# Shaping a nanobody against a helix-turn-helix regulator

The surface to picture was a patch of helices and loop residues, ending in the chain's C-terminal tip, on a helix-turn-helix transcriptional regulator from Ruminococcus. A nanobody covered this mixture of nonpolar and charged side chains with its binding loops, the CDRs. Every structure here was predicted, and every binding verdict was computed from those models rather than measured.

The target sequence: MKQTGLESISKAAGVSSQHLCRLFRQTLNCRPMEYITKRNIQAAKMLLAETQKTIDQIAGETGFCDSSYFCKIFQRFESITPSQFRSIEQAL

The starting nanobody: QVQLQESGGGLVQAGGSLRLSCAASGGTISTYILAWFRQAPGKAREFAAGISATGSRTDYEDSVKGRFTISRDNAKNTMYLQMNSLKPEDTAVYYCAAIPYYKIPDYTSEDSYDYWGKGTQVTVSS

Here is the predicted structure of the unmutated complex.
Amino acid sequence: MKQTGLESISKAAGVSSQHLCRLFRQTLNCRPMEYITKRNIQAAKMLLAETQKTIDQIAGETGFCDSSYFCKIFQRFESITPSQFRSIEQAL
Amino acid sequence: QVQLQESGGGLVQAGGSLRLSCAASGGTISTYILAWFRQAPGKAREFAAGISATGSRTDYEDSVKGRFTISRDNAKNTMYLQMNSLKPEDTAVYYCAAIPYYKIPDYTSEDSYDYWGKGTQVTVSS
């Protein structure tokens, strides 16, 4: 999974990705979400459909600070929760 | 409002193959469960194959399992049905159908589907 937004900010600000991650943790914690693209949501959909990974695992693997925020953003993009999406996809 | 258009039907000899396409316009199919239904002469329209929104799950009516393969390409906004080892009893009008996944549908019931193509004729000769 590429985190192109975070890499771009790190490059533009002249700081390492480690420093930028620390700033996010200290100040925003859920703010890596600002750089989540439609691609990251599509990757989450595939993981929800094809695996039994927990919502927490999928959130982490797709660049979200925690599952609560992941669910909120996922629902904004997809109109349903990750759990509902999984249930529908796996019912076939 | 998504609009669906089938293509790829025609006349083929038994044992032959055809690939049907269902192109969507007026909306993206990425949030839809998709299916192929078919209606043989003098019979009710019946479920043939279905595919989940991501394409990770598929289901088939028993008489076509192993011979038909449903697929989708969400980037091209298109669904496909690869039909191999065709038999005369596969002769039918084939319809593509779509329903938004948030409706949590019974995907094998034709009554669940909101959007339908006009159908494409497949004729399998002996």

Each candidate was made from the best design so far, which we will call the parent.

## 1. T54A

We began in CDR2, where binder Thr54 nestled among target Lys45, Met46, Ala49, Phe85 and Glu89, hydrogen-bonding to the glutamate through both backbone and side chain. With alanine, the candidate was predicted to bind more weakly. It had no reliable pose, but alanine presumably left this hollow underfilled.

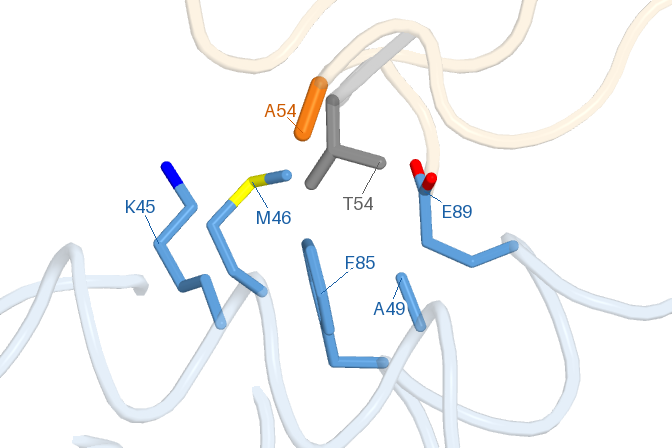
T54A overlaid on the parent's pose, with the old side chain gray, the new one orange, and target Lys45, Met46, Ala49, Phe85 and Glu89 blue. Throughout, dashed lines are the polar contacts of just the one model drawn; some don't hold up in repeat predictions, and the text doesn't count them.

## 2. I51F and T58L

Binder Ile51 and Thr58 each only grazed the target's terminal Leu92. Changing both weakened predicted binding and left the nanobody's placement uncertain. Such faint contacts did not explain the loss, and neither mutation could be singled out.

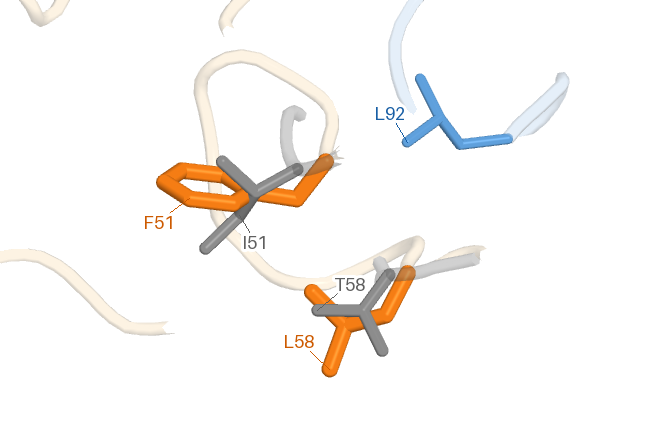
I51F and T58L overlaid on the parent's pose beside target Leu92.

## 3. S30A

Over in CDR1, binder Ser30 brushed target Lys45. The alanine version was predicted to bind about as well, and the parent was kept. Alanine made the same glancing contact, suggesting that the hydroxyl had contributed little.

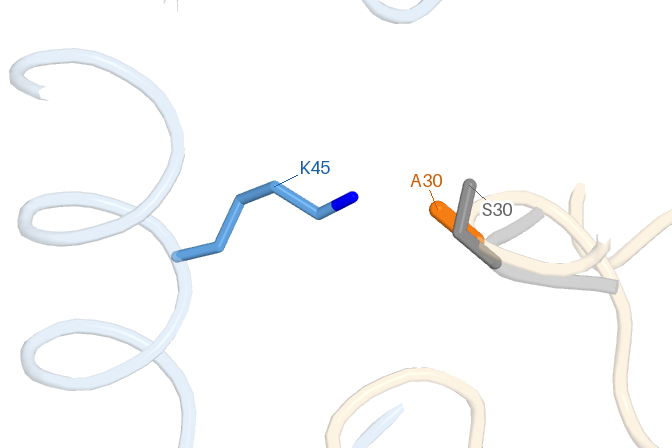
S30A beside target Lys45.

## 4. S56G

Binder Ser56 lay just within reach of target Ala49, Glu50 and Glu89. Removing its side chain gave weaker predicted binding, with no dependable pose. Glycine allows a backbone more freedom, so it may have loosened CDR2.

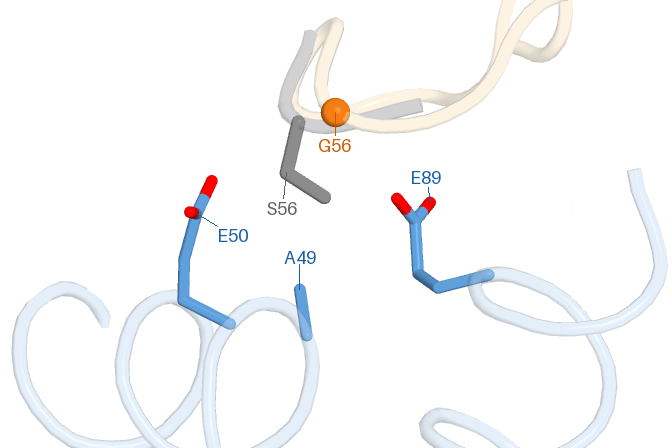
S56G near target Ala49, Glu50 and Glu89.

## 5. R57P

Next door, binder Arg57 hydrogen-bonded to the backbone of target Gln90 and rested against that residue and Leu92. The proline candidate was expected to bind more weakly and could not be placed with confidence. Proline cannot donate hydrogen bonds and constrains the backbone, either of which might have hurt.

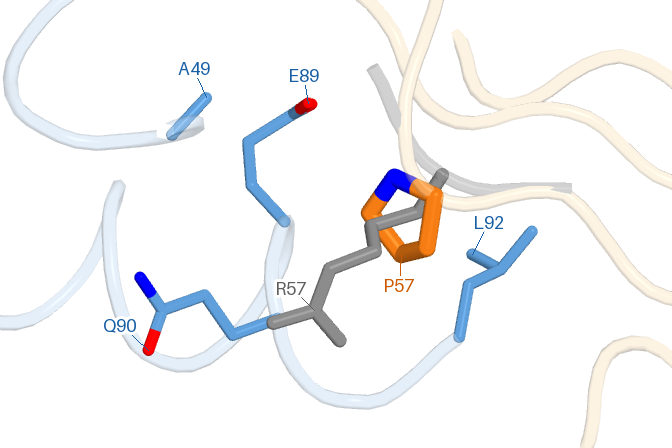
R57P overlaid on the parent's pose near target Ala49, Glu89, Gln90 and Leu92.

## 6. I33F, I51L, R57Y and Y101K

Binder Ile33 skimmed target Ile88 and Leu92, Ile51 skimmed Leu92, and Arg57 held Gln90 and Leu92. In CDR3, Tyr101 hydrogen-bonded to target Glu78 and lay across Ile80, Phe85 and Ile88. Together, the mutations weakened predicted binding. Without a trustworthy pose, the cause could not be traced to any one of them.

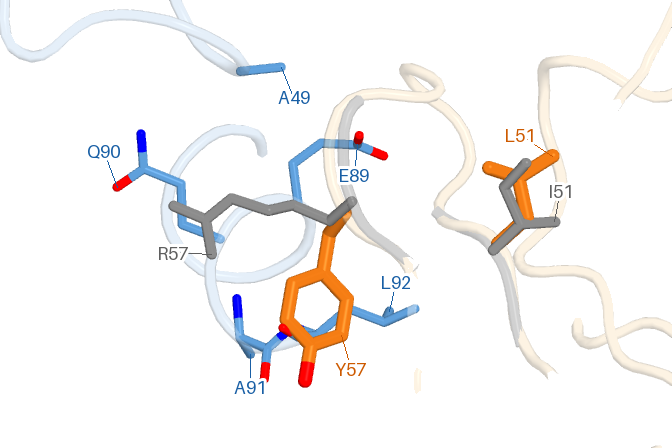
R57Y and I51L overlaid on the parent's pose near target Ala49 and Glu89 through Leu92.

## 7. S52Y

Binder Ser52 sat against target Glu89 and Leu92, hydrogen-bonding to the glutamate. With tyrosine there, the nanobody was predicted to bind more weakly. No convincing pose emerged, and the likeliest reading was that the ring needed more room than the site offered.

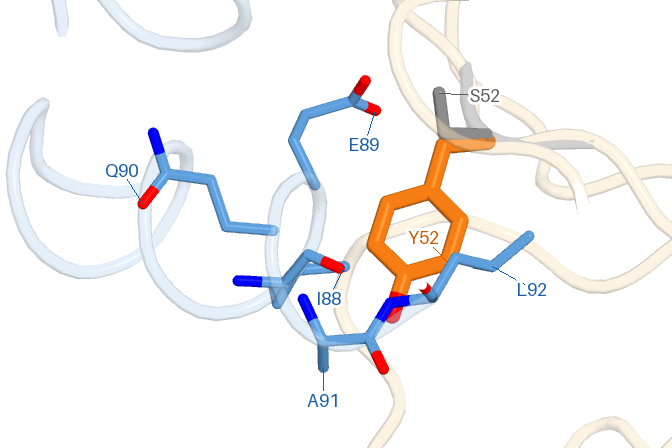
S52Y overlaid on the parent's pose beside target Ile88 through Leu92.

## 8. T58N and Y101A

Binder Thr58 hardly met target Leu92, whereas Tyr101 bonded to target Glu78 and covered Ile80, Phe85 and Ile88. Computed binding came out weaker, and the pose was unsettled. Losing the ring's coverage was one possibility, but this pair could not show that tyrosine itself was needed.

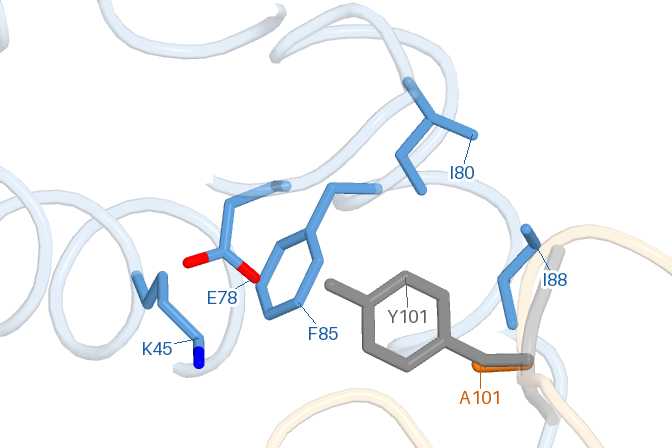
Y101A with target Lys45, Glu78, Ile80, Phe85 and Ile88.

## 9. T54I and Y102E

Binder Thr54 filled its hollow beside target Glu89, while Tyr102 just reached target Ile80. Predicted binding was essentially unchanged, so the starting design remained the parent.

Ile54 kept the packing and the backbone hydrogen bond, and Glu102 made no lasting contact. Binder Ser56 gained bonds to target Glu89, and binder Ile33 settled against target Ile88, while Tyr101 lost its hold on target Glu78, Phe85 and Ile88. The gains and losses may have cancelled.

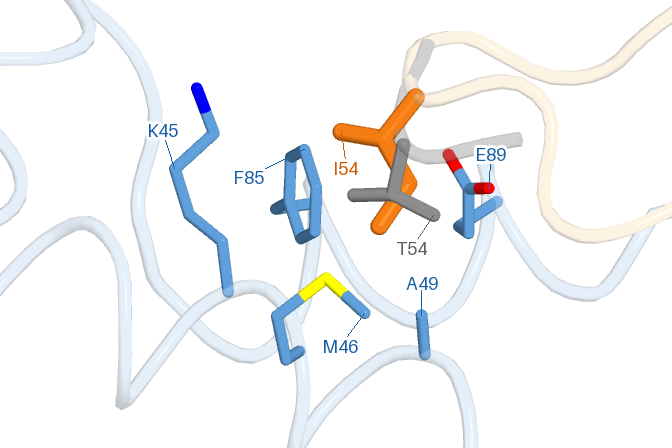
T54I among target Lys45, Met46, Ala49, Phe85 and Glu89.

## 10. R57N

Recall that binder Arg57 lay along target Gln90 and Leu92, bonding to the Gln90 backbone. The asparagine candidate was predicted to bind more tightly and became the parent.

Asn57 hydrogen-bonded to the backbones of target Ala49 and Glu89 and leaned on Glu89 and Leu92. Binder Ser56 also gained a bond to target Glu50. The short amide apparently suited the gap, bridging two helical stretches of the target.

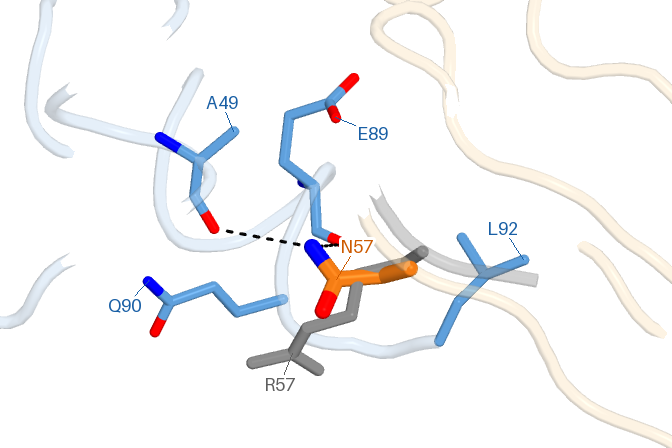
R57N with target Ala49, Glu89, Gln90 and Leu92.

## 11. S52M and I104Q

In this parent, binder Ser52 touched and hydrogen-bonded to target Glu89, and Ile104 in CDR3 rested on target Ile88. The double mutant was predicted to bind far more weakly and lacked a credible pose. Methionine may have crowded the site, glutamine may have spoiled a nonpolar contact, or both.

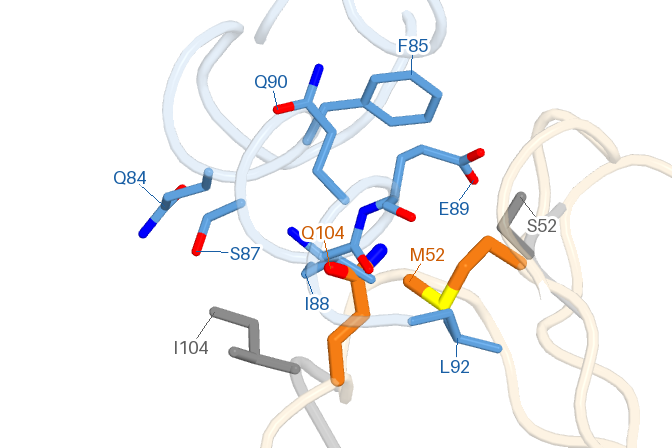
S52M and I104Q overlaid on the parent's pose near target Ser87, Ile88, Glu89 and Leu92.

## 12. S30E, T31R, G50I and Y101N

Binder Ser30 and Thr31 had no stable target contacts, and Gly50 only approached target Leu92. Binder Tyr101 now bonded to target Lys45 and Glu78 and covered Ile80 and Phe85. Predicted binding tightened, and all four mutations were carried forward.

Glu30 formed a salt bridge with target Lys45 and a hydrogen bond with Gln42. Arg31 bonded to the backbone of target Phe77 and lay against Glu78. Ile50 met target Leu92, and binder Ile104 added contacts with target Ser87 and Ala91. Asn101 made only faint contacts, so the gains elsewhere probably outweighed the lost ring, although no mutation was tested separately.

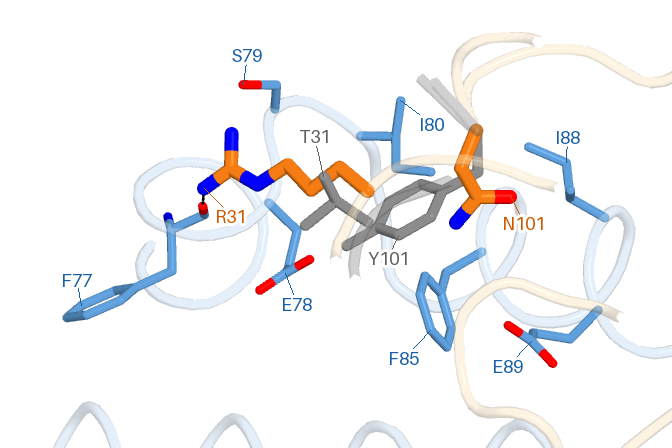
Y101N and T31R with target Phe77, Glu78, Ile80, Phe85 and Ile88.

## 13. I50V, S52T, N57W and N101H

Binder Ile50 pressed on target Leu92, Ser52 bonded to target Glu89, and Asn57 bridged the backbones of target Ala49 and Glu89. Binder Asn101 skimmed the patch around target Phe85. This candidate was expected to bind much more weakly, and its placement was unreliable. Replacing the bridging amide with bulky tryptophan was a plausible cause, though the other changes could have contributed.

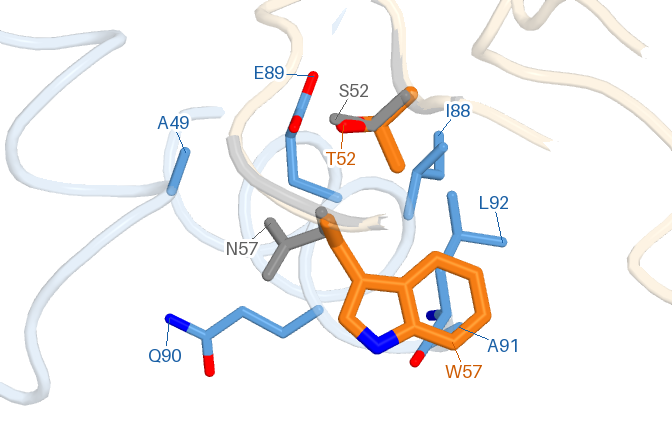
N57W and S52T overlaid on the parent's pose near target Ala49 and Ile88 through Leu92.

## 14. T54S, N57R, N101R and I104G

Binder Thr54 sat among target Met46, Ala49, Phe85 and Glu89, Asn57 made its backbone bridge, and Asn101 touched lightly. Binder Ile104 covered target Ser87, Ile88 and Ala91. The result was far weaker predicted binding.

Ser54 kept its bonds to target Glu89 but lost the packing, and Gly104 made no steady contact. Arg57 bonded to the backbone of target Ala49 but not Glu89, and binder Ser56 let go of target Glu50. Arg101 gained a salt bridge with target Glu78 but approached positively charged Lys45. Lost nonpolar contact and charge repulsion probably outweighed the new interactions.

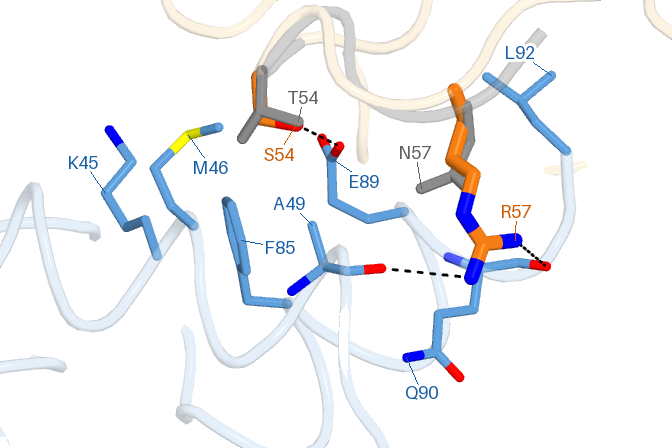
T54S and N57R with target Met46, Ala49, Phe85, Glu89, Gln90 and Leu92.

## 15. S52V and D59K

Binder Ser52 still hydrogen-bonded to target Glu89, while Asp59 had no consistent partner on the target. This pair was predicted to bind more tightly and became the parent.

Val52 gave up the hydrogen bond but fitted against target Glu89 and Leu92. Lys59 also reached Leu92, while binder Asn57 lost its packing against Glu89. Fuller burial of the target's terminal leucine seemed the likely benefit, though the credit could not be divided.

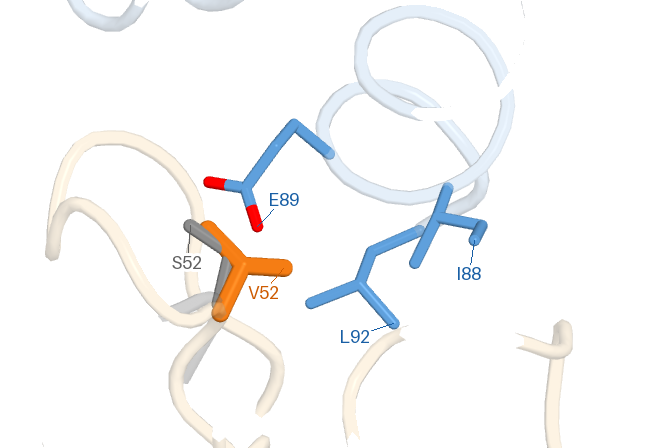
S52V beside target Ile88, Glu89 and Leu92.

## 16. P105S

Binder Pro105, in CDR3, made no sustained contact with the target. Serine left predicted binding about level, and the parent stayed. The new residue also stood clear of the target. Binder Glu30 lost its salt bridge to target Lys45, and Ile104 its contact with target Ala91, without an evident cost.

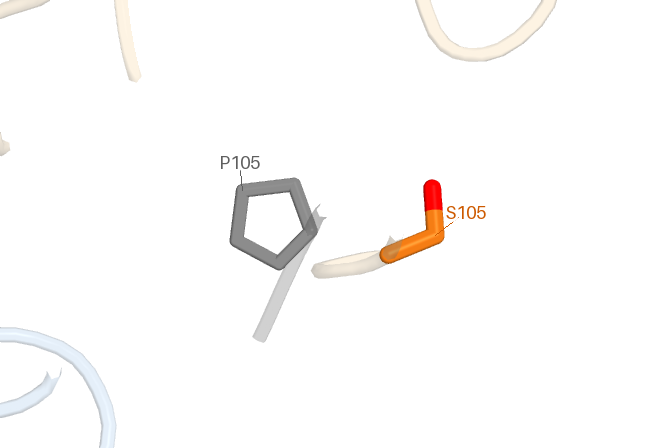
P105S, with no target residue close enough to be drawn.

## 17. V52I and T54Y

Binder Val52 lay against target Glu89 and Leu92, and Thr54 occupied its hollow, bonded to Glu89. Enlarging both gave a candidate predicted to bind far more weakly. There was no secure pose to inspect, but overcrowding seemed likely, perhaps mostly from the tyrosine.

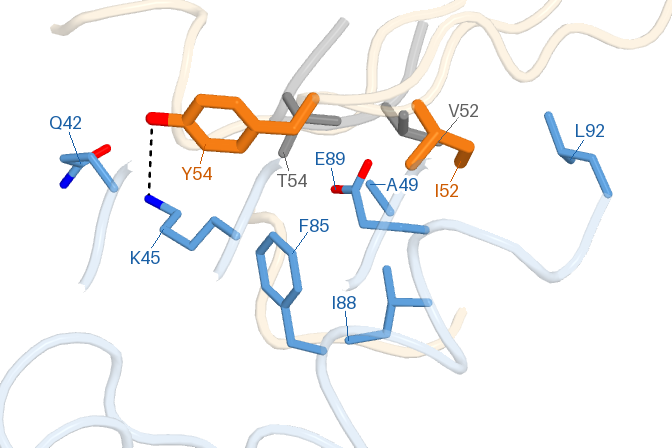
T54Y and V52I overlaid on the parent's pose near target Lys45, Ala49, Phe85, Glu89 and Leu92.

## What the target asked of a binder

The best design was candidate 15, which carried S30E, T31R, G50I, S52V, R57N, D59K and Y101N. It was predicted to bind far more tightly than the starting nanobody, with a confidently modelled interface.

Its sequence: QVQLQESGGGLVQAGGSLRLSCAASGGTIERYILAWFRQAPGKAREFAAIIVATGSNTKYEDSVKGRFTISRDNAKNTMYLQMNSLKPEDTAVYYCAAIPNYKIPDYTSEDSYDYWGKGTQVTVSS

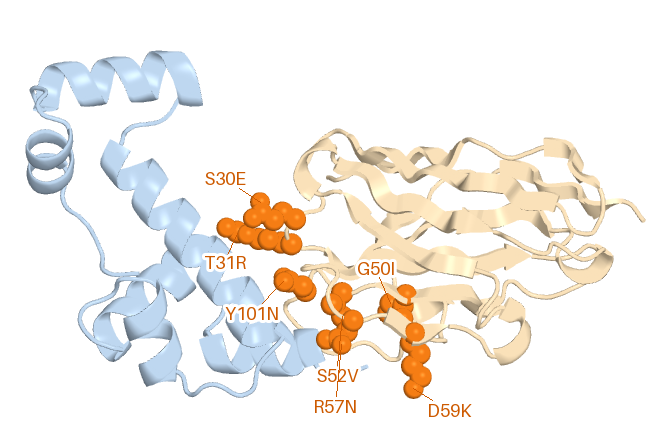
The final complex, with the target pale blue, the binder pale orange, and side chains that differ from the start as orange spheres.

The predictions favored a CDR2 fitted closely around target Glu89, held by backbone hydrogen bonds from binder Ala53 and Thr54. Position 54 suited a medium, branched side chain: threonine served, and isoleucine was tolerated in a double mutant. At binder position 57, they favored asparagine reaching the target backbone, the only gain traced to a single mutation.

They also favored enclosing target Leu92 with binder Ile50, Val52, Lys59 and Tyr107, and covering target Ile88 with nonpolar Ile33 and Ile104. In CDR1, the best design matched charges, pairing binder Glu30 with target Lys45 and binder Arg31 with target Glu78, although Glu30 also lay near that like-charged glutamate. In that setting, binder position 101 did not need an aromatic ring.

The mutations to avoid, on these predictions, were tyrosine at 52, alanine at 54, glycine at 56 and proline at 57. Less directly, the combined mutations argued against serine or tyrosine at 54, aromatic rings at 57, and giving up the nonpolar side chain at 104.